Target, a DUF6705 family protein from Chryseobacterium: MKKILIIELLDYVGTWNNKIITITFKKITNKYDTTFKHYRDYLIGKFIVKDSNGNILFDNTNLSDDQAKIEGVSFRKYGTKYSLIYIDPDLCHMTGSARISFTDATKTKLEWKYSQDNDWVENECFYHGLPYSQRPEPLPSNIILTRQ

Starting binder, a 94-residue minibinder: MIKNYKKGMTESEFITALKAFAKRQILEMDDLFEDPDFNDEVRAKYMKIYKSNIEDMAEELGMSVEELKAALKEFLEKMSGGEGSEFFMDVLNR

The two are predicted to dock like this:
């Protein structure tokens, strides 16, 4: 069993750009994947982002597990990082890839490295035509998350 | 966007499933290219596996293999490439 998959129902908190994110990870065990025809264990993630005044900027914590926007894929074959994908239907199906790993043996700090894809979006997307720097930033690119 | 998908599935659910399927396979293939034992025999094996995965996904989504391949190609053409995405495009062109 890879060490990352022992994360269950735990909140991890981080800050960036005067915003606070709380990500809750949940382990899904022994679920049959009908597309790949095998059972797997994986993490899902749900998150809430607030500004420094406590205003909610993004919140998907009320989604069902099957609708979670963050879904684990696999451990990297070389190393200890766990790969996840992010897909957000509410942000015009914005996508990205994240890799997580514990920073030390205490497992209280989680390195979060995320890359948002530069996907083309339809004209009706509310951020269509905006430069990348002005698009929604629901997730940080490179921070340390601390277990609550 | 392709509209022949499983009855009762919303367009949003379809796009999510399509993107998740593509990104998962690309990510797994990127790992494979880092394997020091990777060679042409391994590549051919995974070509067959990914072809089978596409067939299974088409069945799950209620669409033809050709329709699914077209949707996946459209998605991949609009994102930054890499070795995994190039491999997946090669699978789709067969």
């Amino acid at each position: 069993m890879k060490k990352i998959l022992i994360i269950e129902l735990l909140d991890y908190v981080g800050t960036w750009n005067n915003k606070i994110i709380t990500i809750t990870f949940k382990k899904i065990t022994n679920k049959y994947d009908t597309t790949f025809k095998h059972y797997r264990d994986y993490l899902i993630g749900k998150f809430i982002v607030k500004d420094s005044n406590g205003n909610i900027l993004f919140d998907n914590t009320n989604l069902s597990d099957d609708q979670a926007k963050i879904e684990g894929v696999s451990f990297r074959k070389y190393g200890t990082k766990y790969s996840l994908i992010y897909i957000d239907p509410d942000l015009c199906h914005m996508t990205g890839s994240a890799r997580i790993s514990f920073t030390d043996a205490t497992k209280t700090k989680l390195e979060w490295k995320y890359s948002q894809d530069n996907d083309w979006v339809e004209n009706e997307c509310f951020y269509h035509g905006l430069p990348y720097s002005q698009r929604p930033e629901p997730l940080p690119s490179n921070i340390i998350l601390t277990r609550q | 966007m392709i509209k022949n998908y499983k009855k009762g599935m919303t367009e949003s659910e379809f796009i999510t499933a399509l993107k998740a399927f593509a990104k998962r396979q690309i990510l797994e293939m990127d790992d494979l290219f880092e394997d020091p034992d990777f060679n042409d025999e391994v590549r051919a094996k995974y070509m067959k596996i990914y072809k089978s995965n596409i067939e299974d996904m088409a069945e799950e989504l209620g669409m033809s293999v050709e329709e699914l391949k077209a949707a996946l190609k459209e998605f991949l053409e609009k994102m930054s490439g890499g070795e995994g995405s190039e491999f997946f495009m090669d699978v789709l062109n067969r």

The site spans several target strands and their loops. It offers acidic residues (D33, E71, D117, D119, E122), basic ones (R40, R76, K77, R99), and aromatic or aliphatic surfaces (F36, V73, Y78, I85, I87, H93). The binder lays helix 1 across it, with further contacts from the following loop and helices 2 and 3.

All structures here are predicted, and each effect on binding is a computed judgment of the modelled interface, not a measurement. Every edit is to the binder, and the starting design is the first running best.

## Step 1: position 57

Q: What does M57->I do in helix 2?

A: It underperforms the starting design in silico and is dropped. Both side chains rest against target T35, but binder F21 loses its contact with T35, and binder D56 with target K37. The shorter, branched isoleucine may support the neighboring packing less well than flexible methionine.

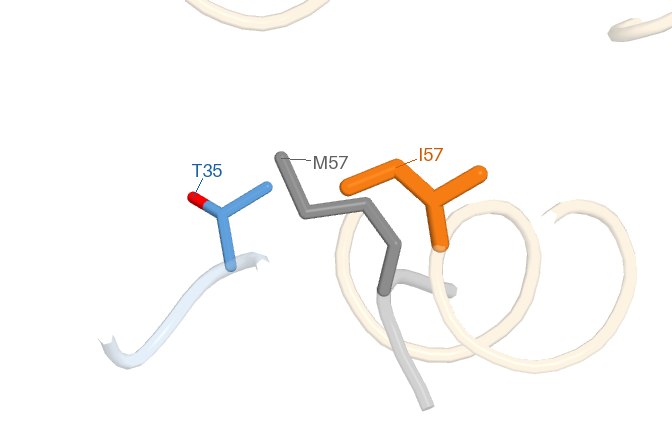
M57->I beside target T35, with the old side chain gray, the new one orange and target residues blue. In every panel, a dashed line is a polar contact in that particular model; the description keeps to bonds found in a majority of the models.

## Step 2: position 20

Q: How does A20->R in helix 1 fare?

A: It outperforms the running best in silico and is carried forward. Alanine only grazes target I85 and I87, whereas arginine reaches target D33 and E71 and forms salt bridges with both. These two acids probably outweigh the repulsion from nearby target R40.

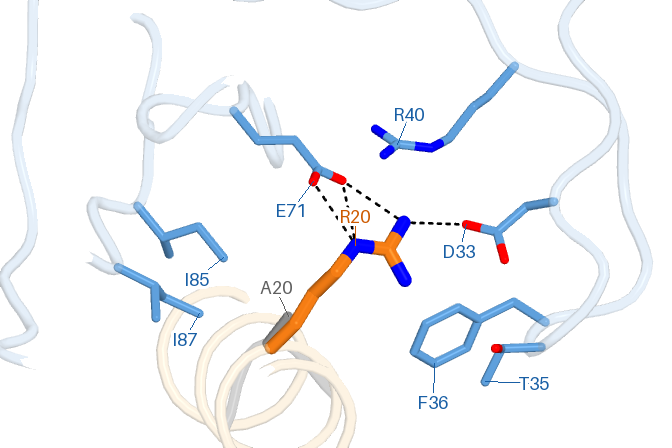
A20->R among target D33, R40, E71, I85 and I87.

## Step 3: position 23

Q: What follows from K23->E in helix 1?

A: The variant underperforms in silico, so lysine stays. K23 forms a salt bridge with target D117 and a hydrogen bond with target S97. Glutamate still lies against target I85 and T95, but loses both polar links and brings a negative charge close to D117, the likely source of the penalty.

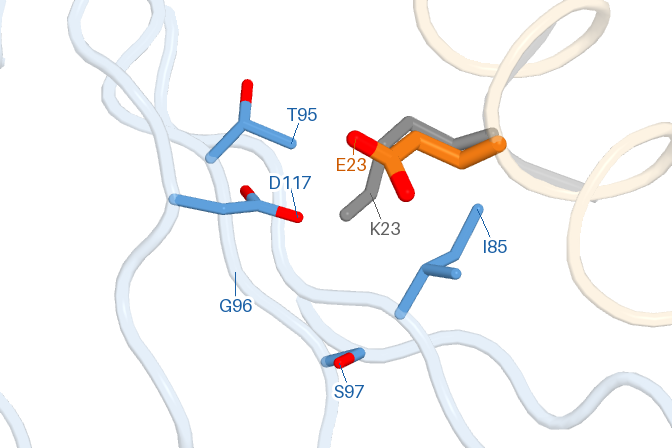
K23->E with target I85, T95, S97 and D117.

## Step 4: positions 15, 20 and 35

Q: How does I15->S/R20->N/D35->Y compare?

A: In silico it underperforms by a wide margin and is discarded. Asparagine at 20 hydrogen-bonds to target E71 but gives up both salt bridges. Tyrosine at loop position 35 loses the salt bridge to target K77, while serine at 15 still touches target H93. The lost charge pairs are a plausible cause, though no edit is isolated.

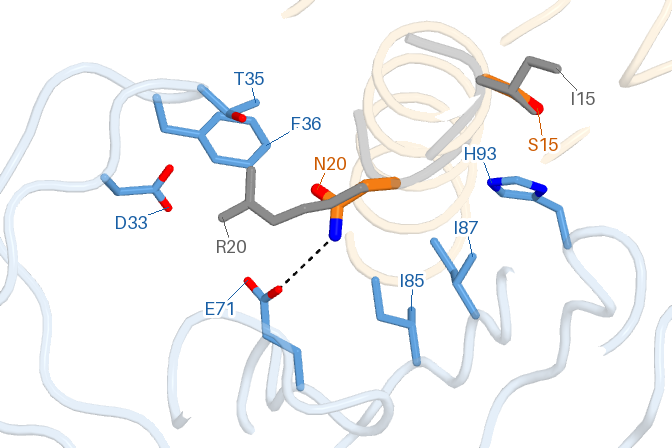
R20->N and I15->S with target D33, E71, I85 and H93.

## Step 5: positions 15, 37 and 60

Q: What is the effect of I15->S/D37->Y/E60->H?

A: It ties the running best in silico and is not kept. Tyrosine at loop position 37 trades a salt bridge to target K77 and a hydrogen bond to target Y78 for packing against Y78. Histidine at 60, like glutamate, only skims the target. I15->S recurs without a net loss, suggesting that it does not explain step 4 by itself.

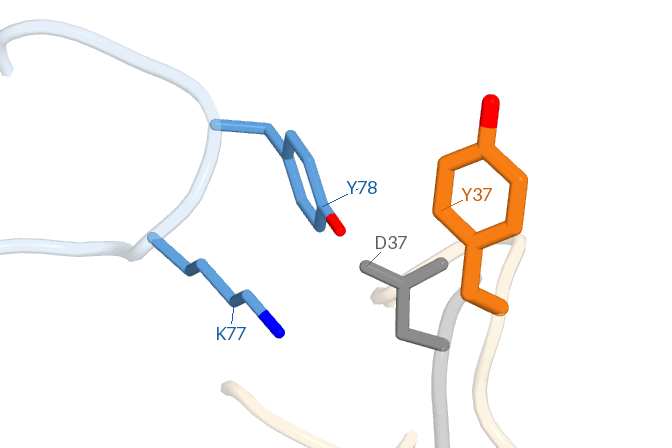
D37->Y next to target K77 and Y78.

## Step 6: positions 20, 31 and 60

Q: Where does R20->W/D31->I/E60->I land?

A: About level in silico, leaving the running best unchanged. Tryptophan gives up arginine's salt bridges but spreads over target K69, E71, I85 and I87. Isoleucine at 31 replaces polar links to target S74, S83 and R99 with packing on R76 and K77, and isoleucine at 60 has no lasting contact. Added burial may offset the lost polar bonds.

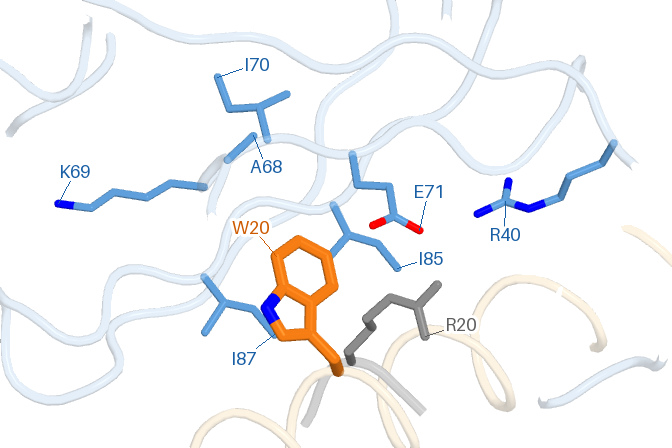
R20->W with target R40, K69, E71, I85 and I87.

## Step 7: position 11

Q: What happens with E11->R near the start of helix 1?

A: This design outperforms in silico and becomes the running best. Glutamate has no stable partner on the target, while arginine forms a salt bridge with target E122. Reversing the charge appears to extend the interface to an unused acid. Binder E34 also picks up a salt bridge with target R99.

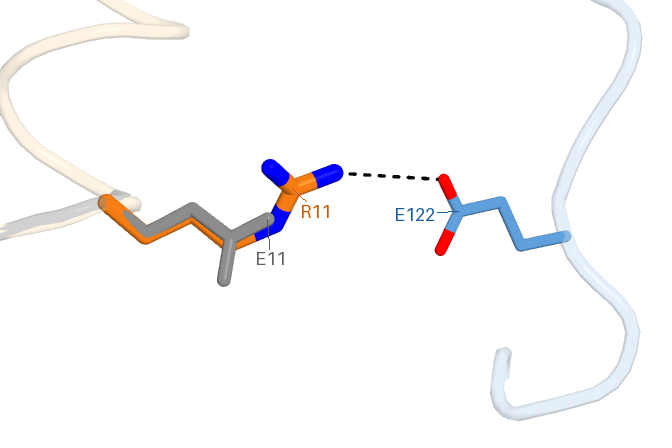
E11->R and target E122.

## Step 8: positions 60, 75 and 78

Q: How does E60->Q/F75->V/K78->S perform?

A: It outperforms the running best in silico, and all three edits are kept. Glutamine at 60 gains hydrogen bonds to the backbone of target T34 and T35, which its amide can donate and a charged glutamate cannot. In helix 3, serine at 78 exchanges lysine's packing on target W120 for a backbone-to-backbone hydrogen bond with target N118, and binder S80 now bonds to target D117.

Position 75 has no persistent target contact either way. Closer pairing with both target loops may explain the gain, but no single edit can be credited.

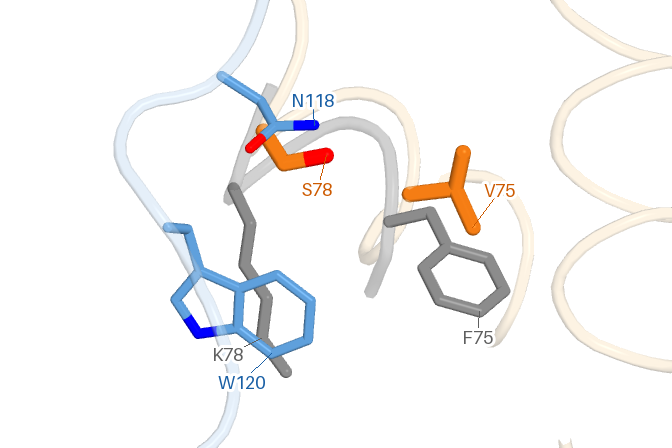
K78->S and F75->V with target N118 and W120.

## Step 9: position 71

Q: Does A71->I in helix 3 change anything?

A: The design holds level in silico, and alanine stays. Neither side chain makes steady contact with the target, which fits the result. Elsewhere, binder K19 regains a salt bridge with target D119 while binder S78 loses its bond to target N118.

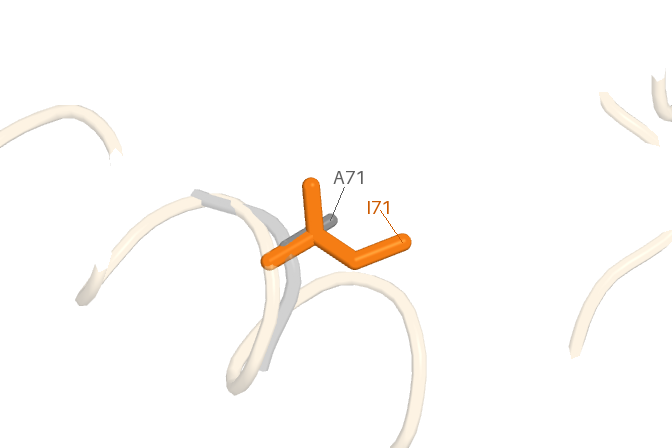
A71->I, with no target residue close enough to draw.

## Step 10: position 19

Q: What comes of K19->L in helix 1?

A: It matches the running best in silico and is not adopted. Leucine loses lysine's hydrogen bond to the backbone of target H93, but keeps the packing on H93 and T95 and adds target I87. A nonpolar side chain seems able to serve here about as well.

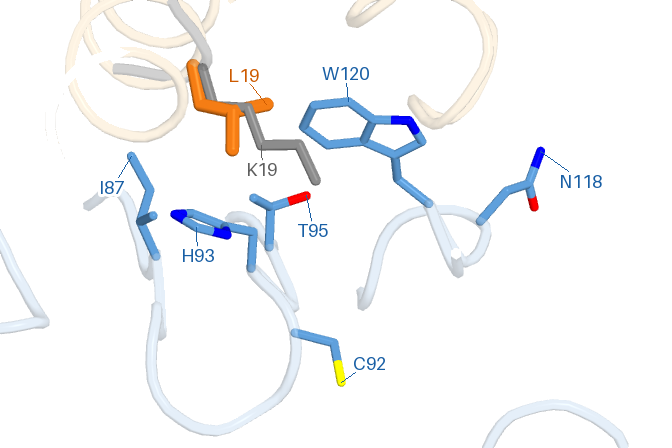
K19->L with target I87, H93 and T95.

## Step 11: position 79

Q: How does M79->L, just after helix 3, turn out?

A: It comes out even in silico, so methionine remains. Both side chains lie against target D117, and leucine also reaches target T95. Meanwhile, hydrogen bonds from the binder to target S97 and N118 disappear and binder K19 gains polar links, changes that may roughly cancel.

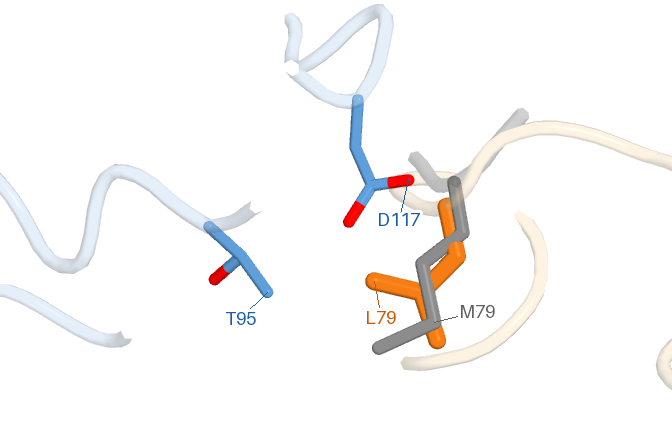
M79->L beside target T95 and D117.

## Step 12: position 56

Q: What does D56->N do in helix 2?

A: In silico it makes no clear difference and is left out. Aspartate touches target K37 without forming a salt bridge, and the similarly sized asparagine does the same. The negative charge apparently contributes little.

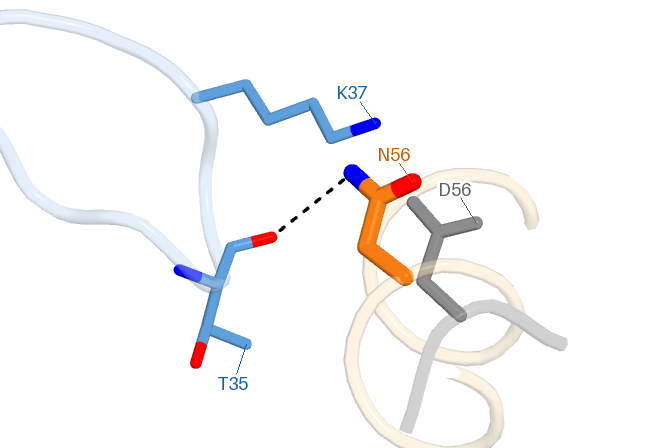
D56->N near target T35 and K37.

## Step 13: positions 20, 60 and 78

Q: How does R20->K/Q60->V/S78->K fare?

A: The trio underperforms in silico and is set aside. Lysine at 20 keeps the salt bridge to target E71 but misses D33. Valine at 60 has no side-chain donor for the backbone of target T34 and T35. Lysine at 78 returns to target W120, and the bonds from binder positions 78 and 80 to target N118 and D117 vanish. Any of these losses could contribute.

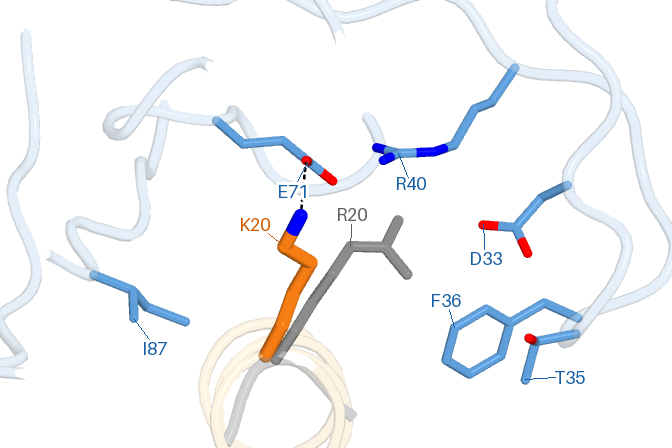
R20->K with target D33, R40, E71 and I87.

## Step 14: positions 24, 25 and 56

Q: What is the result of R24->Y/Q25->N/D56->N?

A: The running best stays, as this variant underperforms it in silico. Tyrosine at 24 still lies against target F36 and R40 but loses arginine's salt bridges to D33 and E71. The shorter asparagine at 25 hardly reaches target F36. Since D56->N alone is neutral, suspicion falls on the helix 1 edits, especially the lost charge at 24.

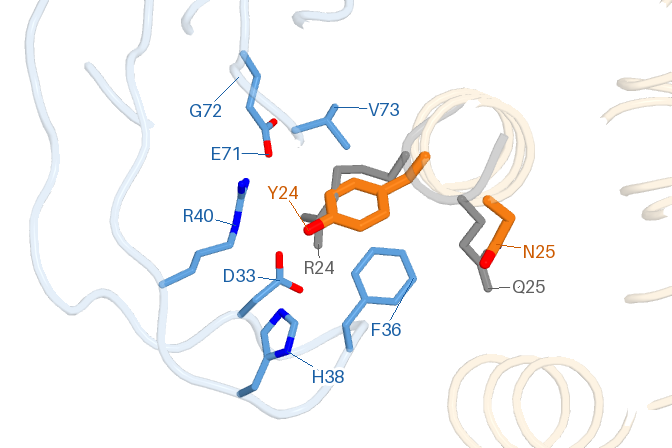
R24->Y and Q25->N with target D33, F36, R40, E71 and V73.

## Step 15: positions 27, 31 and 78

Q: How does L27->F/D31->N/S78->T compare?

A: It underperforms in silico and goes no further. Phenylalanine at 27 touches more of the target, adding S83, L84 and I85, and threonine at 78 preserves the backbone bond to target N118. Asparagine at 31 bonds to the backbone of target F75 but loses S83 and the R99 salt bridge.

Binder R20 also loses target D33. The lost charge pairs or crowding by the ring may matter, although step 6 shows that the acid at 31 can be replaced in another combination.

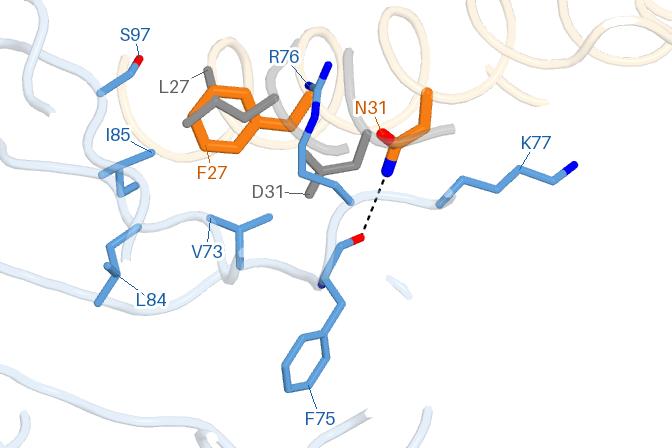
L27->F and D31->N with target V73, F75, R76, I85 and S97.

## Step 16: positions 16, 25 and 36

Q: What does T16->M/Q25->L/P36->F bring?

A: It performs on a par with the running best in silico and is not retained. Methionine at 16 swaps a hydrogen bond to target H93 for packing on I87, P89 and H93. Leucine at 25 stays against target F36, and phenylalanine at binder position 36 stays against target Y78, though binder D37 loses hold of that tyrosine. The greater hydrophobicity yields no evident net gain.

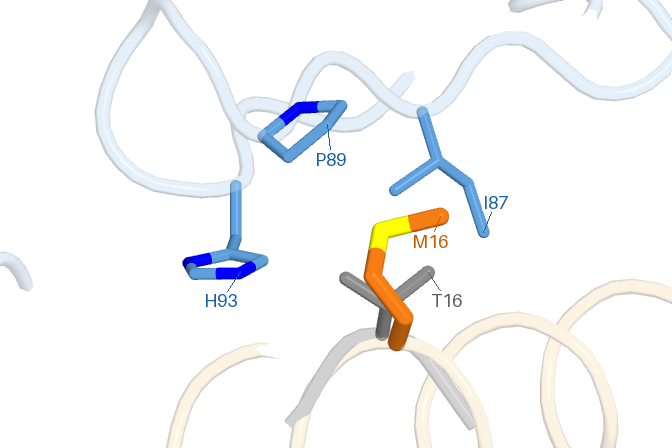
T16->M with target I87, P89 and H93.

## Step 17: position 37

Q: What happens with D37->E in the loop after helix 1?

A: The two designs are comparable in silico, and aspartate stays. Both acids touch and hydrogen-bond to target Y78, so the loop seems to accommodate the extra methylene.

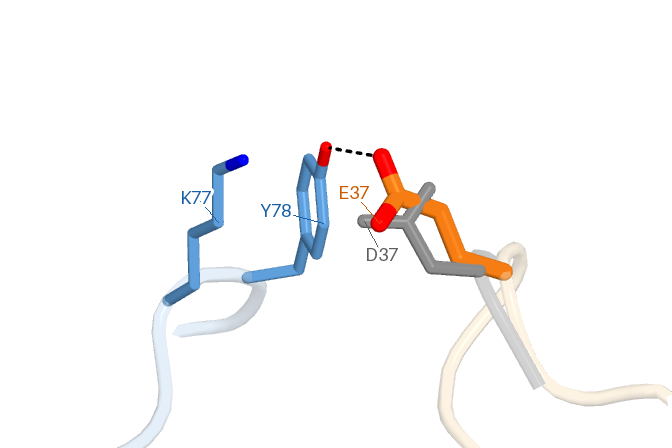
D37->E beside target K77 and Y78.

## The overall best

The design from step 8, carrying E11->R/A20->R/E60->Q/F75->V/K78->S, is the overall best. It far outperforms the starting design in silico, and its interface is predicted with confidence.

Final binder: MIKNYKKGMTRSEFITALKRFAKRQILEMDDLFEDPDFNDEVRAKYMKIYKSNIEDMAEQLGMSVEELKAALKEVLESMSGGEGSEFFMDVLNR

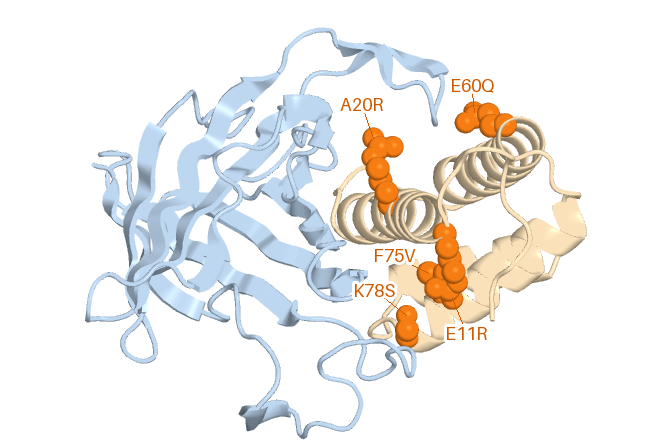
The final complex, with the target pale blue, the binder pale orange and side chains that differ from the start as orange spheres.

## What this target wants

The predictions favor long, positive side chains along binder helix 1: R11 for target E122, R20 and R24 for target D33 and E71, and K23 for target D117. Positions 11, 20 and 23 have the clearest evidence, from single edits. Further along, binder acids D31, E34 and D35 complement target R76 and R99.

Around these charges, the modelled interface uses binder positions 12, 15, 16 and 19 at target H93, F21 and Q25 against target F36, and L27 against target V73. The predictions also favor the combination containing an amide at 60 and serine at 78, which bonds to the backbone of both target loops.

They argue against an acid at 23 or isoleucine at 57 and, less directly, against shortening or neutralizing the arginines at 20 and 24, although tryptophan at 20 holds level in one combination. Positions 19, 37, 56, 71 and 79 tolerate the edits tried, and extra hydrophobic contact alone brings no predicted improvement.